# Editing a nanobody against a helical face of FagA

The nanobody covers a mostly helical patch of FagA, a Cellvibrio protein, where arginines and a tryptophan lie alongside threonines, a leucine and a glutamate.

Target sequence: MQPQTNPVSHAELVHIRRKIRWGEEPDNSLLISRWLAQENQDLESTREELRQRYKTQFTLLMETIVDELVPAHWRCLCLDNIHRPLQSLKQISDSSQSEGQIRQLTRELAIQSYYVRHSLRF

Starting nanobody: EVQLLESGGGLVQAGDSLRLSCAASGRTSSLRIMGWFRQAPGKEREFVAAIDLIHDIIYYADSVKGRFTISRDNAKNTVYLQMNSLKPEDTAIYYCAALRRPIHLARLTVGTVDYWGQGTQVTVSS

Computed backbone of the complex, before any changes:
């Protein structure tokens, strides 16, 4: 059970999502970890609600990663962290349907990671 | 196919409030962004406010920030625009807009919109 922390309002959480999606603080290397900790404080969600939440977290990072108008450094930080919502999905997987969804997201990530990393000239 | 139906427009005095609604019907599961544009007489249609339907990220035009609030009711596929402290300069036809693609909300333009409503008139007298 995660320790009780100071909860953020929905409006504050939405503000953090905006900062991530637009790369407004591209040098804030702790922002993604803080966001995920705040997103995941709720312990009363059903497994299906958690599955949807983790998929939504993956989607925000993926949309940011593939957006060439977002600063490249920030896209790389998002790419370094996108495994975290994917791992959360794996931890609650309980059927062949949920495993299939994870395989689909994993394949999409592999494809986009390849193109993004090569276009950024590591 | 998606249809957008606006309601809530009308004639009010400066300082008053109005609430606009936009109900989406049809293939609404494909929608990623909904929002509002407006067009004053003799002017180009301009962005007012938008909300990302997946992440709830919101963006406002500078001219309405602090006075207008966009919100939604996911159960009804409806987006609202609460307009407070109305000024004569807010007089316009207000159009509901929807997009199927995830786009950075600061980059929304008339050309990025996939579906438009027919518009609702808002008139603010001094």

Nothing here is measured in a lab: the structures are predictions, and each effect is judged by a computed interface score. Numbering is sequential along each chain and follows no antibody scheme.

At the start, the binder's R32 in CDR1 forms a salt bridge with target E63. In CDR2, binder H55 rests on target T56, T59 and L60, while binder I57 lies against target R17, R18 and R21. CDR3 reaches target W22, E63, D67 and L69. Each variant edits the incumbent, the best binder so far, and is compared with it.

## D56->G and H104->N

What happens with D56->G in CDR2 and H104->N in CDR3?

Result: The variant is inferior by the score. Binder N104 still touches target W22 but lacks the histidine's hydrogen bond to it, and binder R107 loses its salt bridge to target D67. Binder D56 only brushes target H10, V14 and R17, and glycine brushes V14 alone. The lost polar contacts may explain the decline.

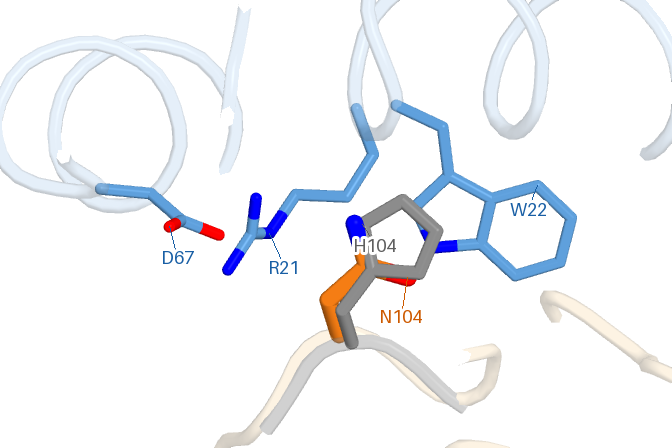
H104->N near target R21, W22 and D67, with the old side chain gray, the new one orange and target residues blue. In every panel, a dashed line is a polar contact in that particular model; the discussion ignores those that don't recur across predictions.

## R32->N and I54->E

How does the binder respond to R32->N with I54->E in CDR2?

Result: The pair is predicted to impair binding severely. No reliable complex emerges. Neutral asparagine cannot replace the salt bridge to target E63, and glutamate brings a negative charge where isoleucine grazes target T56. Either could be responsible.

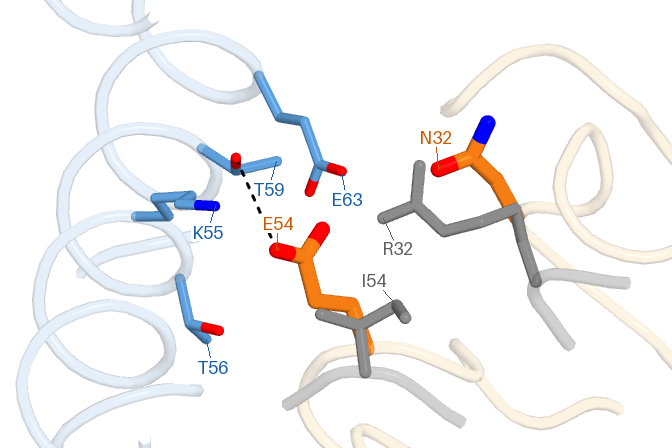
I54->E and R32->N beside target K55, T56, T59 and E63.

## R32->D and H104->Y

What follows from R32->D with H104->Y?

Result: The modelled interface deteriorates sharply, leaving the binder's placement uncertain. Aspartate would probably repel target E63, the arginine's partner. Tyrosine also alters the ring that hydrogen-bonds to target W22, so the charge reversal cannot take sole blame.

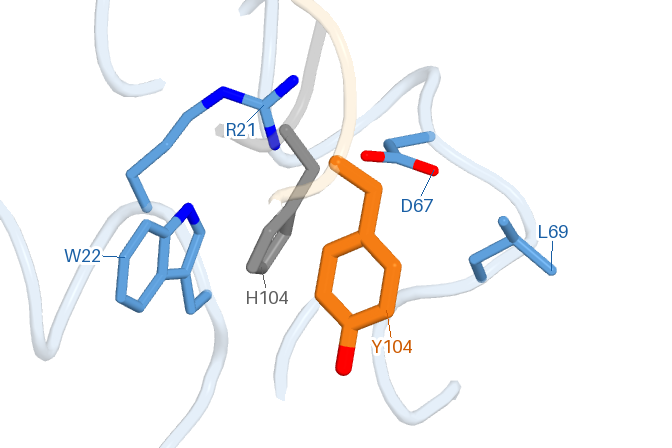
H104->Y, laid onto the incumbent's pose, with target R21, W22, D67 and L69.

## R32->E and P102->V

How do R32->E and the CDR3 edit P102->V fare?

Result: This variant is far inferior by the score and has no dependable docking position. Both original residues contact target E63. Glutamate would face it with a like charge, while removing proline may loosen CDR3.

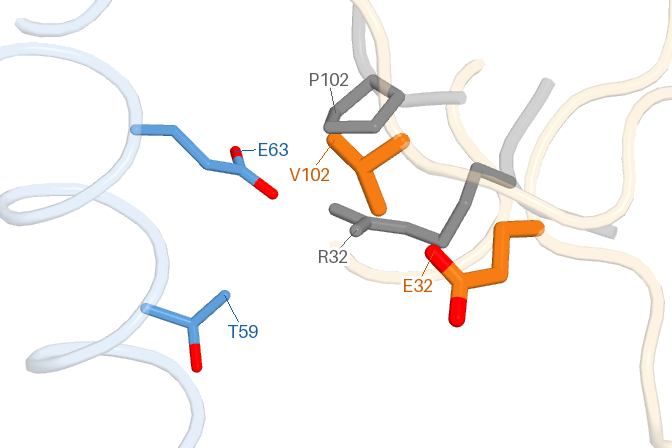
P102->V and R32->E near target T59 and E63.

## Y59->F and R107->V

What is the effect of Y59->F in CDR2 with R107->V in CDR3?

Result: Binding is predicted to weaken greatly, and the new contacts are too uncertain to read. Phenylalanine retains the ring that binder Y59 sets against target W22. Valine is the more drastic edit, lacking both the charge that pairs with target D67 and the long chain that rests on target L69, but its effect is not isolated.

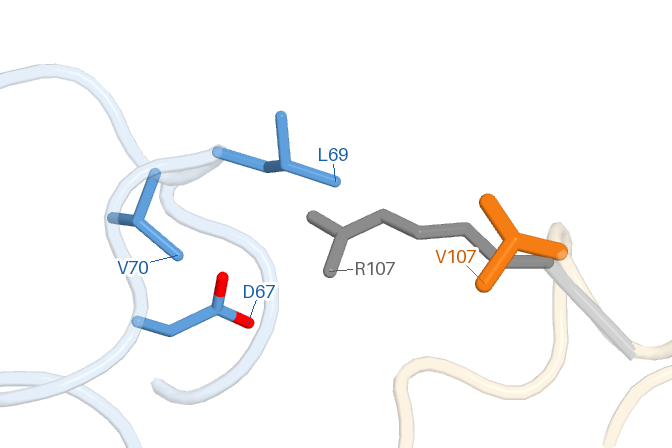
R107->V, superimposed on the incumbent's pose, with target D67, L69 and V70.

## I57->K and L105->D

What do I57->K and the CDR3 edit L105->D do?

Result: They are predicted to impair binding heavily, with no trustworthy arrangement of the chains. Binder I57 lies along target R17, R18 and R21, where lysine would meet like charges. Binder L105 covers target W22, a nonpolar contact that aspartate probably cannot supply. The starting design remains the incumbent.

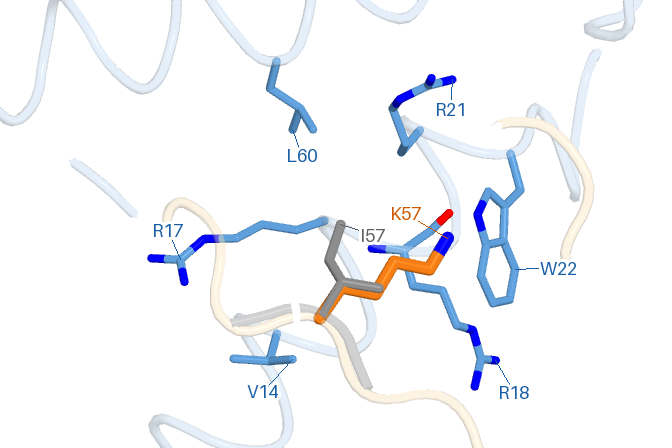
I57->K, laid onto the incumbent's pose, among target V14, R17, R18, R21 and W22.

## H55->F and I57->F

How does CDR2 respond to H55->F and I57->F?

Result: The modelled interface improves, and both edits carry forward. Binder F55 keeps the packing against target T56, T59 and L60 but gives up hydrogen bonds to target R17 and E63. Binder F57 meets the same arginines as isoleucine, and an aromatic face may suit their flat, charged ends better.

Elsewhere, binder D52 no longer sits close to target E63, which may relieve repulsion. Target W22 loses its contact with binder Y59 and its hydrogen bond with binder H104. The net gain belongs to the pair of edits.

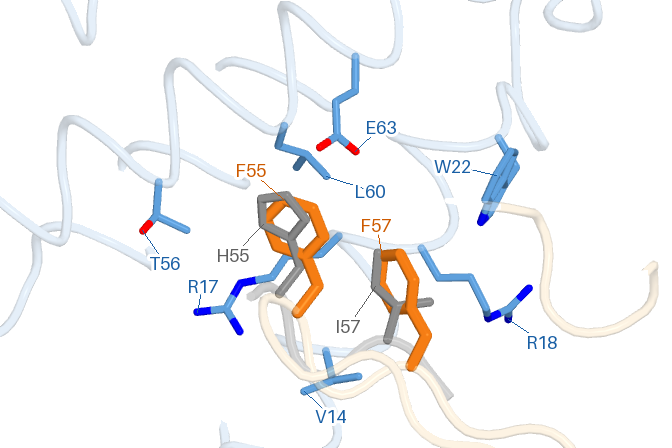
H55->F and I57->F with target V14, R17, R18, W22, T56, L60 and E63.

## I54->L and F55->Y

What comes of the neighbouring edits I54->L and F55->Y?

Result: The variant is predicted to strengthen binding and becomes the incumbent. Binder L54 settles against target T56, which isoleucine only grazes. Binder Y55 loses contact with target T59 but stays on T56 and L60, adding hydrogen bonds to target E63 and the L60 backbone. Tyrosine appears to combine ring packing with a well-placed hydroxyl, though leucine may share the credit.

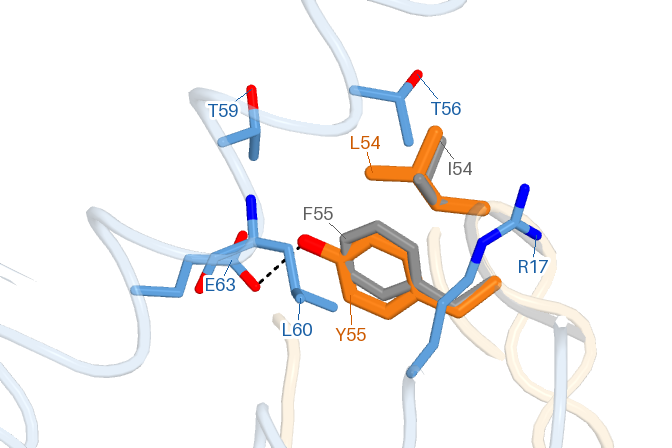
F55->Y and I54->L against target R17, T56, T59, L60 and E63.

## L54->M and H104->L

How do L54->M and H104->L compare with this incumbent?

Result: The variant is far inferior by the score. Binder M54 contacts target T59 in place of T56, while binder L104 still touches target W22. Leaving T56 or losing the histidine ring may matter, but such modest contact changes do not explain so large a drop.

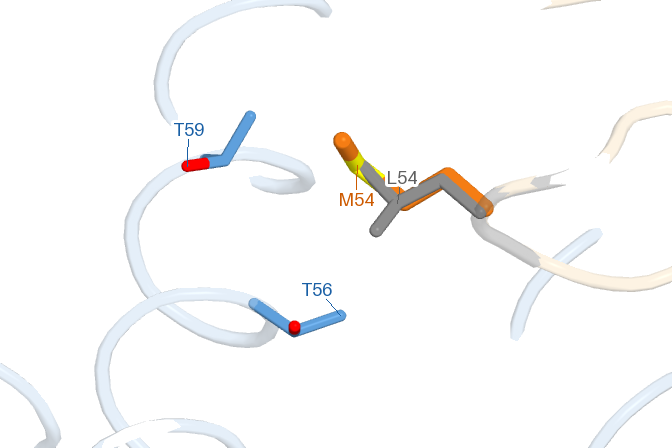
L54->M beside target T56 and T59.

## F57->M and R107->F

What happens with F57->M and R107->F?

Result: The modelled interface deteriorates markedly. Binder M57 keeps the target arginines but misses target V14, which F57 reaches in the incumbent. Binder R107 by now only skims target L69, and phenylalanine there finds no consistent partner. A backbone hydrogen bond gained between binder Y55 and target R17 does not compensate. Losing the ring at binder position 57 is a plausible cause.

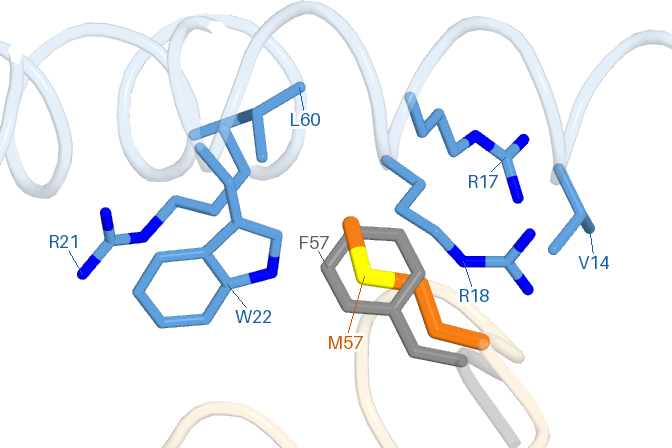
F57->M among target V14, R17, R18, R21, W22 and L60.

## D56->Y and F57->L

What is the effect of D56->Y with F57->L?

Result: Binding is predicted to weaken sharply, and the binder cannot be placed reliably. In the incumbent, binder D56 both touches and hydrogen-bonds to target H10. Bulky tyrosine may disrupt that fit, while leucine offers the target arginines no aromatic face.

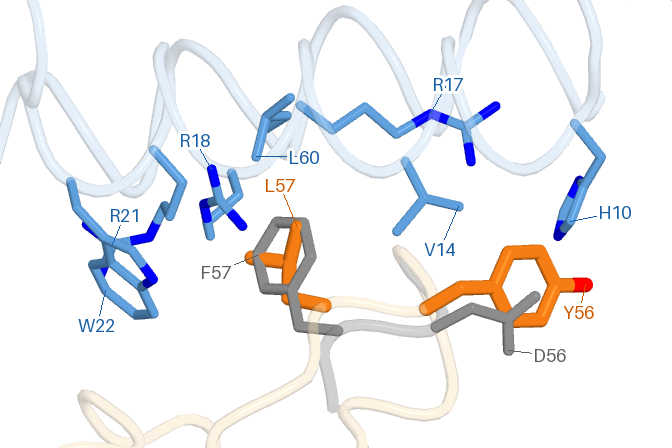
F57->L and D56->Y near target H10, V14, R17, R18 and R21.

## Y55->H and H104->N

How does the design fare with Y55->H and H104->N?

Result: The pair is predicted to impair binding substantially. Binder H55 keeps the packing with target L60 and the hydrogen bond to target E63, but loses target T56 and the bond to the L60 backbone. Binder N104 stays on target W22, and binder L54 gains target T59. Histidine may be too short to do all that tyrosine does, although H104->N also appears in an earlier inferior variant.

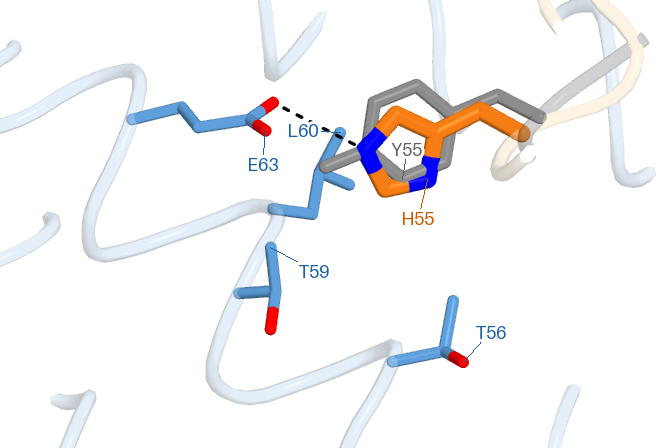
Y55->H with target T56, T59, L60 and E63.

## R32->L and F57->Y

What follows from R32->L and F57->Y?

Result: By the score this variant is greatly inferior, and no convincing complex forms. Leucine cannot make the salt bridge to target E63. Tyrosine adds a hydroxyl near target V14 and the arginines, but whether that alone would be tolerated is unknown.

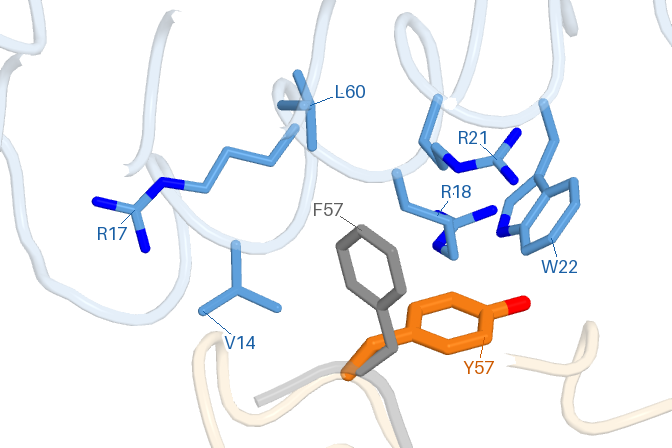
F57->Y, overlaid on the incumbent's pose, with target V14, R17, R18 and R21.

## F57->H and H104->I

What do F57->H and H104->I do together?

Result: The modelled interface deteriorates severely, and its geometry becomes uncertain. Histidine is smaller and more polar than phenylalanine, so it may cover target V14 and the arginines less well. Isoleucine puts a branched chain where a flat ring meets target W22, which could also contribute.

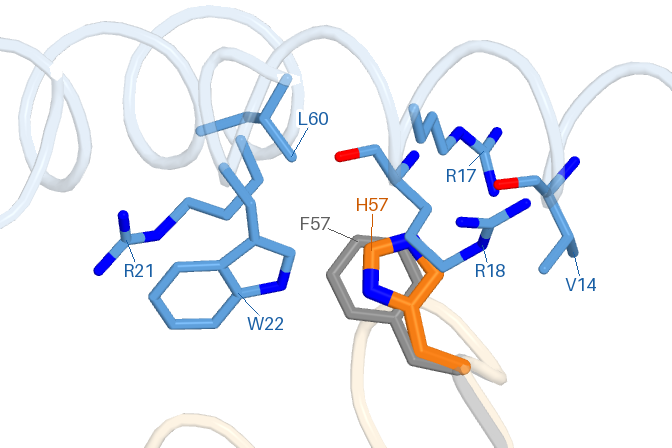
F57->H, laid onto the incumbent's pose, with target V14, R17, R18 and R21.

## R32->K and L54->K

How does the binder respond to R32->K and L54->K?

Result: The edits are predicted to weaken binding greatly. Binder K32 keeps the positive charge yet makes no lasting target contact, and binder K54 takes over the salt bridge to target E63 instead of resting on T56. Binder Y55 loses target T56 and its bond to the target L60 backbone, while binder F57 gains target W22. A salt bridge from a different position apparently does not make up for the disturbed CDR2 contacts.

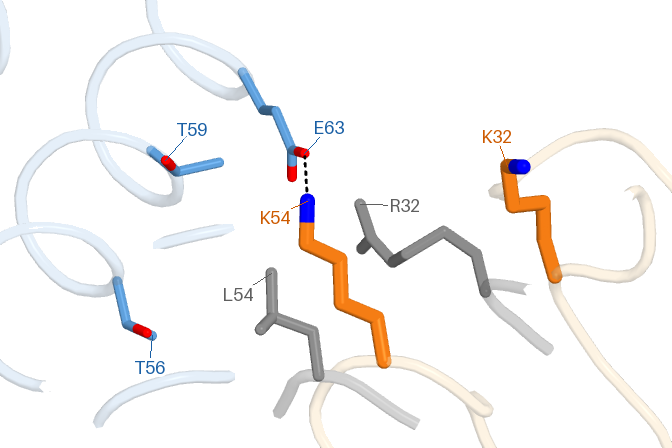
L54->K and R32->K near target T56, T59 and E63.

## The design with I54->L, H55->Y and I57->F

The best design overall carries these three CDR2 edits. It is far superior to the start by the score, and its interface is predicted with confidence.

Final nanobody: EVQLLESGGGLVQAGDSLRLSCAASGRTSSLRIMGWFRQAPGKEREFVAAIDLLYDFIYYADSVKGRFTISRDNAKNTVYLQMNSLKPEDTAIYYCAALRRPIHLARLTVGTVDYWGQGTQVTVSS

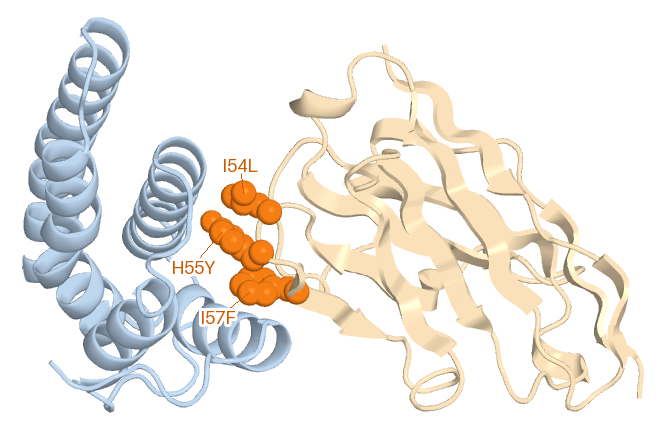
The whole final complex, with the target pale blue, the binder pale orange and the side chains that differ from the start as orange spheres.

## What FagA wants from a binder

The predictions favor an interface centred on CDR2. Binder position 55 suits a tyrosine, whose ring covers target T56 and L60 while it hydrogen-bonds to target E63 and the L60 backbone. Binder position 57 suits a phenylalanine spread across target V14, R17, R18 and R21, and position 54 a leucine against target T56. Around them, the favored design keeps binder R32 paired with target E63, binder D56 bonded to target H10, and binder H104 against target W22.

Because every variant carries two edits, single-position preferences remain inferences. With that caution, the predictions argue against replacing binder R32, even with lysine, or exchanging binder H104 or R107 for the residues tried. They also disfavor charged side chains at binder positions 54, 57 and 105, and smaller or nonaromatic substitutes for the rings at 55 and 57.